Target, TrbM protein from Halomonadaceae (possibly a single domain of it): MRFFILIAGLFAAPFAMGQDLPRYDPEAYCQADTDSNSLYNLCIDDEQHYYDALRQRWSDVPADIKRYCIDDNQAGTGRPSYSMLELCISDEVDAAENESSFSFD

Starting binder, a nanobody: DVQLQESGGGSVQAGGSLTLSCTASGLVSRIYLMGWYRQAPGKERELIATISSGGFTYYKDSVQGRFIITRDNTGDNTKSTVTLQMNRLKPEDTAVYYCNTREYSTGEQTWGQGTRVTVSS

Here is the predicted structure of the unmutated complex.
């Protein structure tokens, strides 16, 4: 019967959603990046912009790309940032969609 | 590494307009800020306009409303271009203009060779 608990029986565990969007510290990142109040404000505005963009797309990002980019952002010599995370995510998604190939032709 | 190619500049009468261009090449994905400093004879180099990768801008008060900075990142990952449209130029705008980039995380800066702008009365 169509009305059965099949809806409840979907048990739709999210398909491999990967890690949650990490919580960084944009104020600490931006403070370390510049001595200027004007440049600090630019940095904060940029971090807010990229955080907002990441929030909206995060569920659509493949889990392996999330893992790679989070790990890459933490392995750097500076503090992690949302701008660097978004850059990595966008680059990895684009690369996955536009794979290069090699030929000996 | 990042390399900068500057263009534009020259001489113009007061009230005129000029456009400066700066193209960064190499590992441009690491660039957070692109913009211009200027240095007039006998004066210190000063930041006049810069634009972040997210499109946020800063202008020094003396150029606000006259200068417009834009950044084009829509090409491939090997080049990024910033443009400074300078309108209603004044003799006080006479300087050498230096393209500058600042990297994410490290804050490492790269400087152009400088572009001379002369505004005659």
């Amino acid at each position: 019967m169509r009305f059965f608990i099949l809806i409840a029986g979907l048990f739709a565990a999210p398909f491999a959603m990967g890690q949650d969007l990490p919580r960084y510290d944009p104020e600490a990142y931006c403070q370390a990046d510049t001595d200027s109040n004007s440049l600090y404000n630019l940095c904060i505005d940029d971090e807010q912009h990229y955080y907002d963009a990441l929030r909206q797309r995060w569920s659509d990002v493949p889990a392996d790309i999330k893992r790679y980019c989070i790990d890459d952002n933490q392995a750097g010599t500076g503090r992690p940032s949302y701008s660097m995370l978004e850059l990595c995510i966008s680059d990895e998604v684009d690369a996955a969609e536009n794979e290069s190939s090699f030929s000996f032709d | 590494d990042v390399q900068l190619q500057e263009s534009g500049g020259g001489s113009v009468q007061a009230g005129g307009s000029l456009t400066l261009s700066c193209t960064a090449s190499g590992l441009v994905s690491r660039i957070y800020l692109m913009g211009w400093y200027r240095q007039a004879p006998g004066k210190e180099r000063e930041l006049i306009a810069t634009i972040s990768s997210g499109g946020f801008t800063y202008y020094k008060d003396s150029v606000q409303g006259r200068f417009i900075i834009t950044r084009d990142n829509t090409g491939d990952n090997t080049k990024s271009t910033v443009t400074l449209q300078m309108n209603r130029l004044k003799p006080e705008d006479t300087a050498v203009y230096y393209c500058n980039t600042r990297e994410y995380s490290t804050g490492e800066q790269t400087w152009g060779q400088g572009t001379r702008v002369t505004v005659s009365s």

Residues are numbered sequentially along each chain, without an antibody numbering scheme. The site on TrbM is almost entirely helical. Its centre runs from S38 to Y50 and combines the nonpolar L39, L42 and C43 with the acidic D45 and D46, followed by H49. The target's Y29, D33, S83, M84, L87 and D91, and T77 in a loop, complete the surface. All structures and effects described here are computed, and none has been confirmed by experiment.

Each design adds one mutation to the parent sequence, meaning the best binder up to that point.

Should we expect L33W, in CDR1, to boost binding? No, a large decline is predicted. The parent's leucine rests against the target's L42, a natural pairing of hydrocarbon side chains. With tryptophan, the binder has no reliable placement on the target. The indole is also hydrophobic, so the likely trouble is its size and rigid shape. Leucine stays.

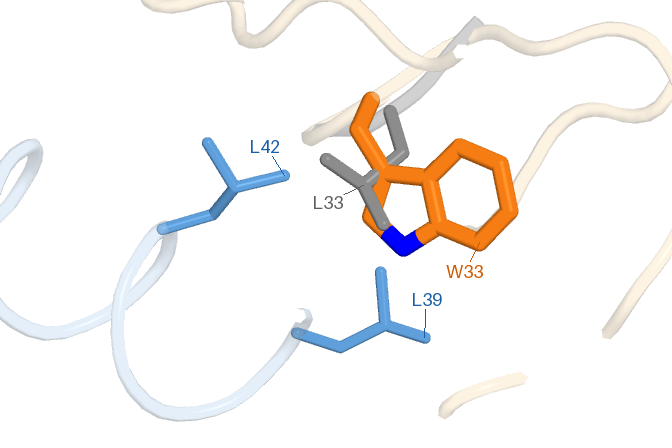
L33W overlaid on the parent's pose beside target L39 and L42, with the old side chain gray, the new one orange and the target's residues blue. In every panel, a dashed line is a polar contact in that particular model; the description keeps to bonds found in a majority of the models.

Would the S29K variant be preferred over the parent sequence for engaging the target? Yes, it is predicted to bind better. This CDR1 serine only grazes the target's L87. Lysine lays its hydrocarbon stem along target L87 and D91 and forms a salt bridge with D91. Its length and positive tip both appear to suit this spot, where a leucine neighbours an acid. S29K joins the parent sequence.

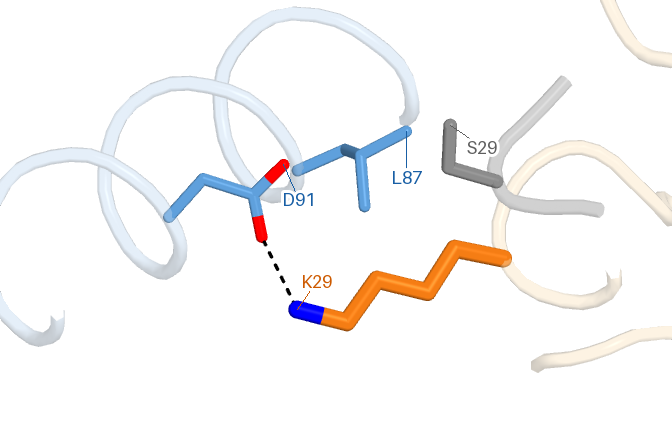
S29K with the target's L87 and D91.

Does Y32E, also in CDR1, favour binding or disfavour it? It strongly disfavours predicted binding. The tyrosine lies across the target's L42, C43 and D46 and hydrogen-bonds to the backbone of C43. The glutamate variant cannot be positioned with any certainty. It probably suffers both from losing the ring's broad nonpolar face and from bringing a negative charge close to D46. The mutation is dropped.

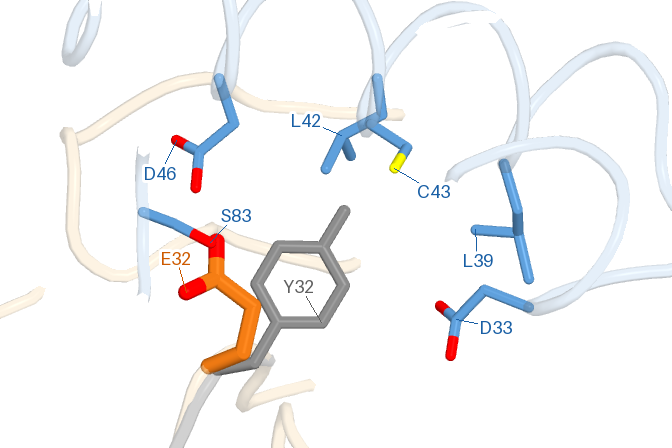
Y32E overlaid on the parent's pose, near target L42, C43 and D46.

What consequence does G54R, in CDR2, have for binding? Predicted binding becomes much weaker. The glycine hydrogen-bonds through its backbone to the target's D46, so the loop runs very close to the helix. Arginine might seem a good partner for an acid, but no dependable complex emerges. There is probably too little room for so long a side chain, and the parent sequence stands.

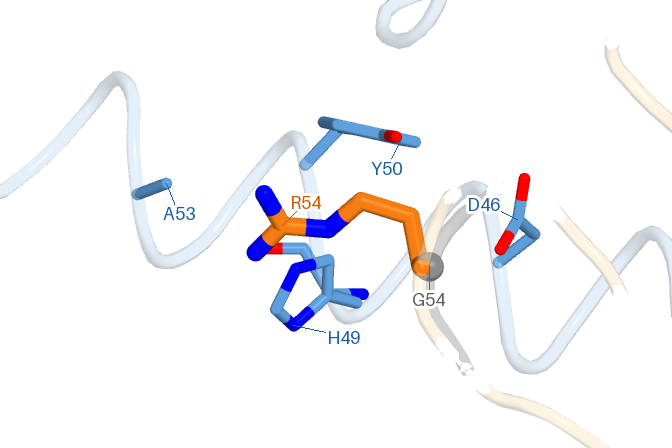
G54R overlaid on the parent's pose, with target D46, H49 and Y50.

How is the favourability of binding affected by S53A, in CDR2? It is predicted to go down. The serine hydrogen-bonds to the target's D46 and Y50, whereas alanine, lacking the hydroxyl, only brushes them. The binder's L33 gains contact with target L39, but this evidently does not make up the loss. The hydroxyl seems to matter in this polar spot, and serine is kept.

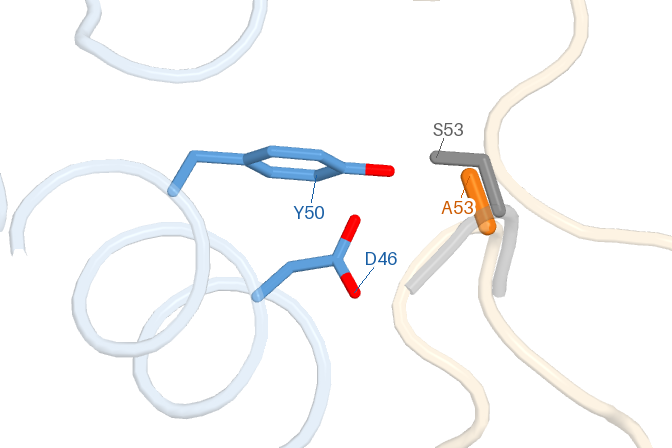
S53A with the target's D46 and Y50.

Is it fair to say that the F56R variant outperforms the parent sequence? No, it is predicted to fall far short. This CDR2 phenylalanine covers the target's D45, D46 and H49. Despite the acids on offer, the arginine variant finds no convincing binding arrangement. The patch seems to reward a flat, nonpolar cover more than an opposite charge, so F56R is set aside.

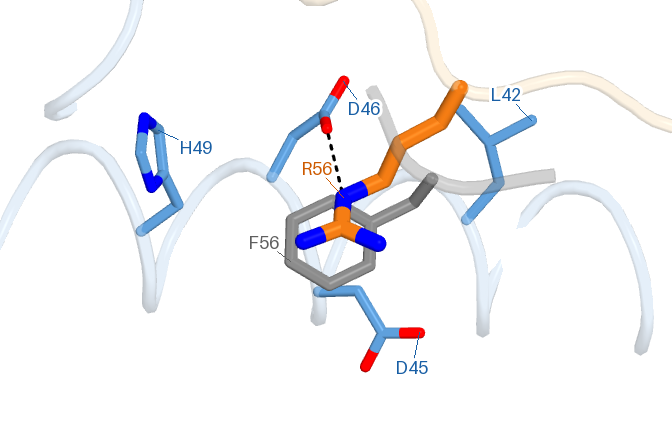
F56R with target L42, D45, D46 and H49.

Should we expect S52R, in CDR2, to improve binding? No, expect a steep drop in predicted binding. The serine sits against the target's L42 and hydrogen-bonds to D46. With arginine, the binder's position becomes uncertain. A short side chain that already reaches its partner suggests a tight space, which arginine would overfill. Serine remains.

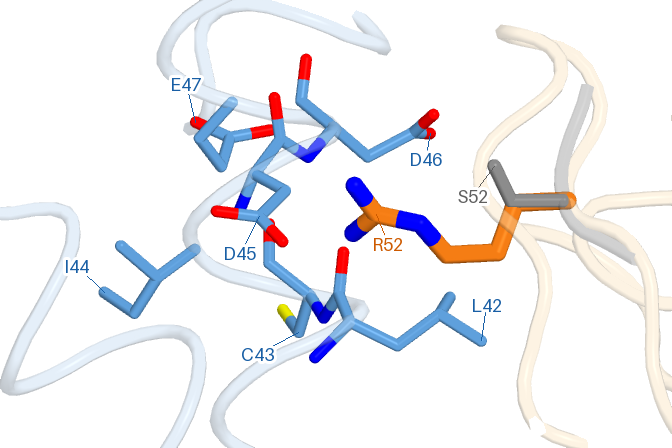
S52R overlaid on the parent's pose, near target L42, D45 and D46.

Would the Y104S variant, altered in CDR3, be preferred over the parent sequence? No, neither is predicted to bind better. The tyrosine leans on the target's S83 and M84, while serine keeps M84 and makes a backbone hydrogen bond with target Y29. Elsewhere, the binder's Y32 loses its packing against target D46, but its L33 reaches L39, and its S53 and R102 gain hydrogen bonds involving backbone atoms with D46 and D33, respectively. These shifts may offset the missing ring. The parent sequence is unchanged.

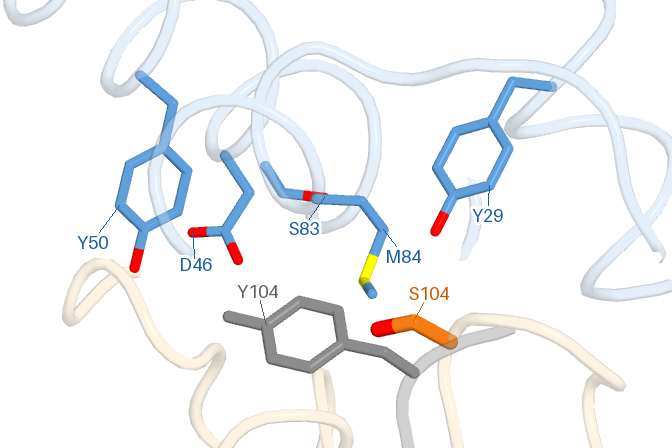
Y104S with target Y29, S83 and M84.

Does G54A favour binding or disfavour it? It favours predicted binding. Alanine preserves the backbone hydrogen bond to the target's D46 and adds a methyl group that nestles against H49 and Y50. In CDR3, the binder's S105 also gains a backbone hydrogen bond with target Y29. Taken with G54R, this suggests a small gap that a methyl fills and a long side chain overruns. G54A is carried forward alongside S29K.

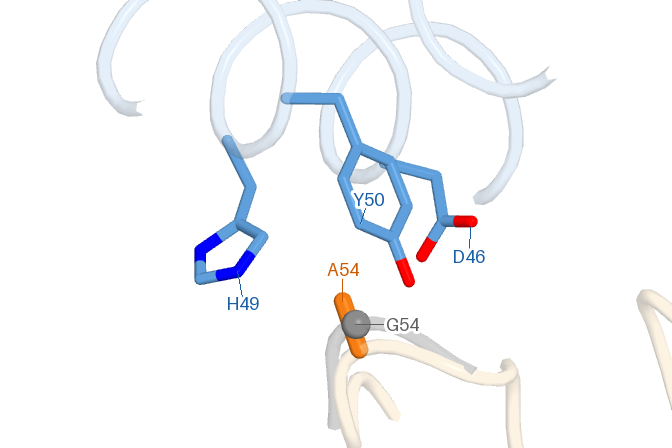
G54A with the target's D46, H49 and Y50.

What consequence does Y104F have for binding? Essentially none is predicted. Phenylalanine rests on the target's S83 and M84 just as tyrosine does, so the hydroxyl appears dispensable here. Since serine is also tolerated, this CDR3 position seems undemanding. Tyrosine is retained.

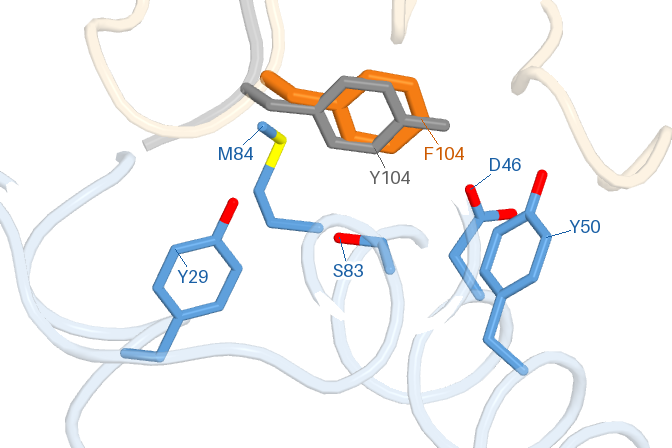
Y104F with target S83 and M84.

How is the favourability of binding affected by G107P, in CDR3? In the prediction it is about the same. The glycine has only marginal contact with the target's D33, and proline has no consistent target contact. The binder's Y104 picks up a hydrogen bond to target D46 without a net benefit. The position probably lies too far out for a stiffer backbone to matter, and the mutation is not kept.

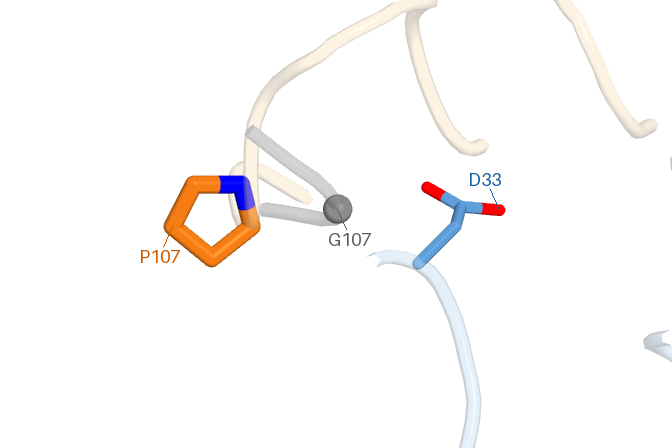
G107P near the target's D33.

Does the Y58H variant, changed in CDR2, outperform the parent sequence? No, its predicted binding is far poorer. The tyrosine presses against the target's S38, and with histidine the complex no longer takes a well-defined form. Histidine is aromatic too, but smaller and more polar, and may not supply the reach or surface this position needs. Tyrosine stays.

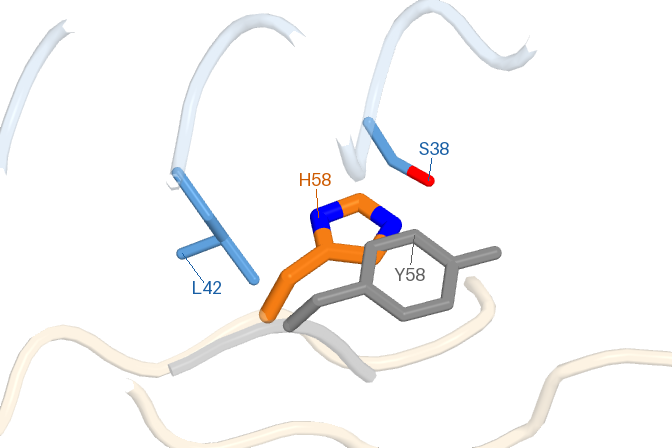
Y58H with target S38 and L42.

Should we expect T57V, in CDR2, to strengthen binding? No, little change is predicted. Threonine and valine have nearly the same shape, and each just skims the target's L42. Trading a hydroxyl for a methyl presumably achieves little when the side chain is so lightly engaged. The parent sequence keeps threonine.

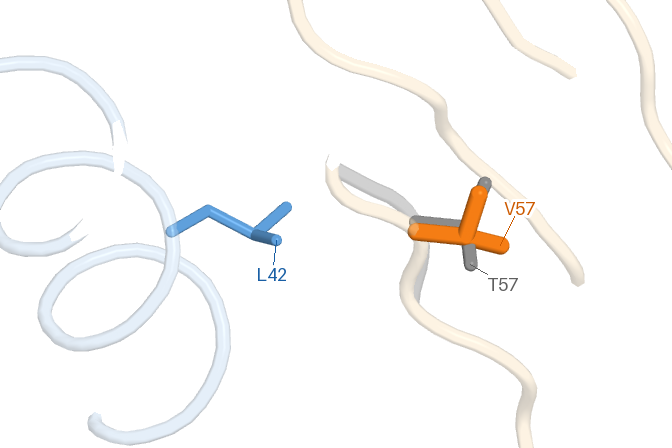
T57V near the target's L42.

Would the F56M variant be preferred over the parent sequence? No, the parent is predicted to bind better. Here phenylalanine lies against the target's D45 and D46, while methionine touches L42, D45 and H49 and leaves D46. The binder's Y32 gains contact with target L42, but its S53 loses a hydrogen bond to D46. Methionine does less harm than arginine, which suggests that nonpolar character helps and a rigid ring best supports the arrangement around D46. Phenylalanine is kept.

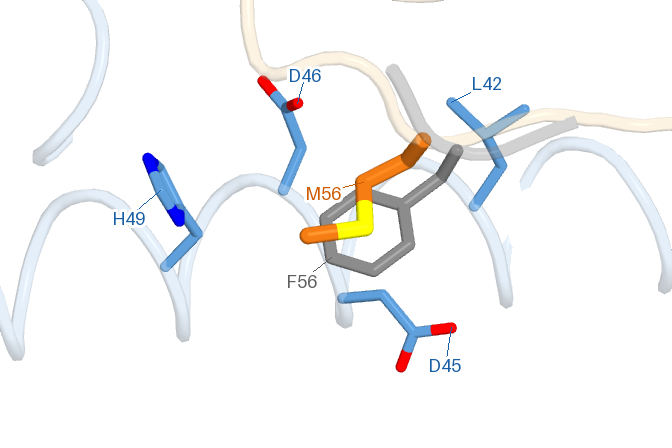
F56M with target L42, D45, D46 and H49.

Does Y58S favour binding or disfavour it? It heavily disfavours predicted binding. Serine gives up the tyrosine's contact with the target's S38 and touches L42 instead. That exchange alone hardly explains so large a loss. With histidine also faring badly, the full bulk of tyrosine seems to be needed at this edge of the site, and the mutation is discarded.

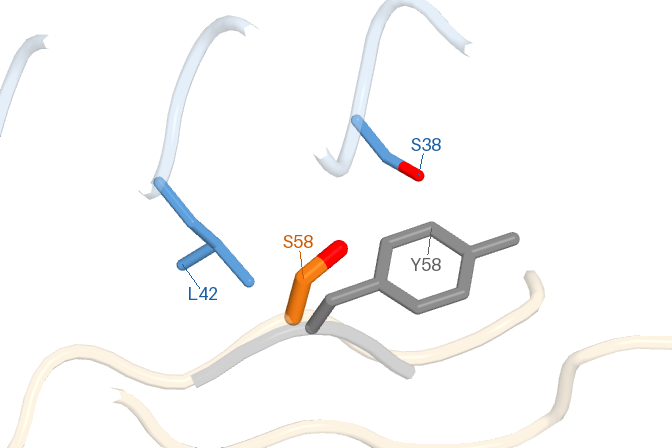
Y58S with the target's S38 and L42.

What consequence does Y32F have for binding? Predicted binding becomes stronger. Phenylalanine loses the hydrogen bond to the backbone of target C43, but keeps its packing against C43 and D46 and extends it to L42. The binder's L33 also meets target L42 and its Y104 hydrogen-bonds to D46, while its framework L47 loses touch with L39. Together with Y32E, this suggests that the ring is what counts and that the spot prefers it without a polar tip. Y32F enters the parent sequence.

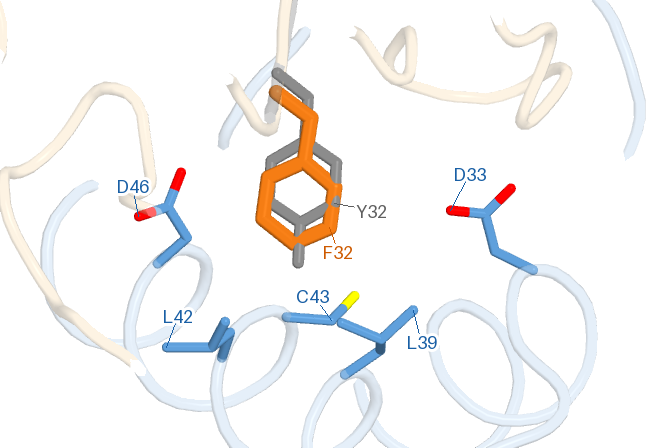
Y32F with target L42, C43 and D46.

How is the favourability of binding affected by L33I? The prediction has it going down. Leucine contacts the target's L42, and isoleucine contacts both L39 and L42. The binder's T50 also reaches target L39, and its S53 gains a backbone hydrogen bond to D46. These added contacts do not explain the decline. Given L33W as well, the position may be particular about shape, and isoleucine branches closer to the backbone. Leucine is retained.

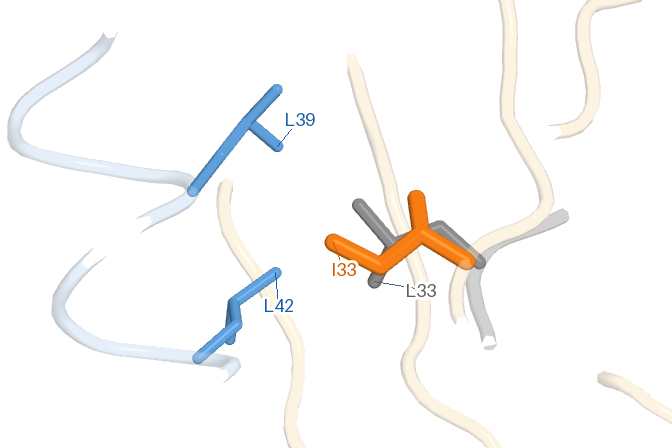
L33I with the target's L39 and L42.

Is it fair to say that the R102F variant, altered in CDR3, outperforms the parent sequence? No, the two are predicted to be on par. Arginine lightly touches the target's D33 and L39, and phenylalanine only D33. The binder's K29 loses its salt bridge with target D91, and its Y104 moves from S83 and M84 to Y29. Meanwhile, binder N77 meets target L87, and binder S53 gains a backbone hydrogen bond to D46. Gains and losses appear to cancel, and arginine stays.

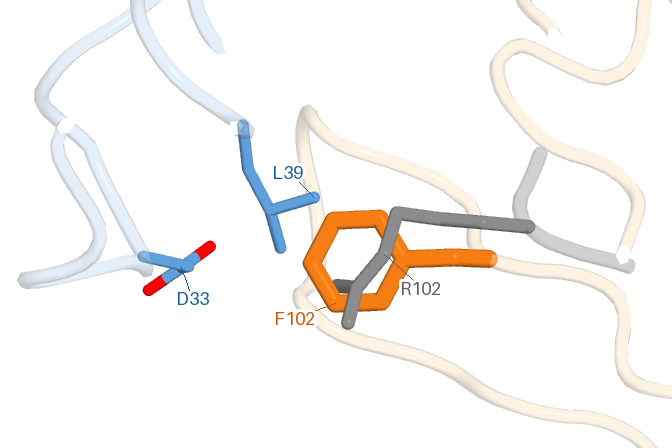
R102F near target D33 and L39.

The best design overall carries S29K+Y32F+G54A. It is predicted to bind far better than the starting nanobody, and its interface is modelled with confidence.

Final sequence: DVQLQESGGGSVQAGGSLTLSCTASGLVKRIFLMGWYRQAPGKERELIATISSAGFTYYKDSVQGRFIITRDNTGDNTKSTVTLQMNRLKPEDTAVYYCNTREYSTGEQTWGQGTRVTVSS

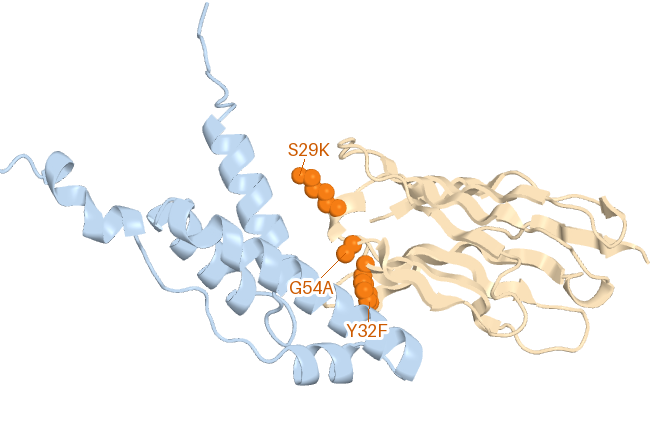
The whole final complex, with the target pale blue, the binder pale orange and the side chains that differ from the start as orange spheres.

The predictions favour a binder that fits closely around the target's L42, C43 and D46, with CDR1 and CDR2 carrying the interface. In CDR1, they favour phenylalanine at 32 over that patch, leucine at 33 against target L42, and a long, positive side chain at 29 that reaches target L87 and D91. In CDR2, they favour small hydrogen-bonding serines at 52 and 53 facing target D46, a methyl at 54 against H49 and Y50, a phenyl ring at 56 over D45, D46 and H49, and tyrosine at 58 beside S38 and L42. Binder positions 57, 102, 104 and 107 tolerate the substitutions tried but gain nothing from them.

The predictions argue against an acid at binder position 32, a larger or differently branched residue at 33, removing the hydroxyl at 53, and giving up the six-membered ring at 56 or 58. They also warn against arginine at 52, 54 or 56, however inviting the target's acids look. Added positive charge is favoured only at 29, where it seems to have room, while the centre of the site appears to want small polar groups and well-fitted nonpolar surfaces.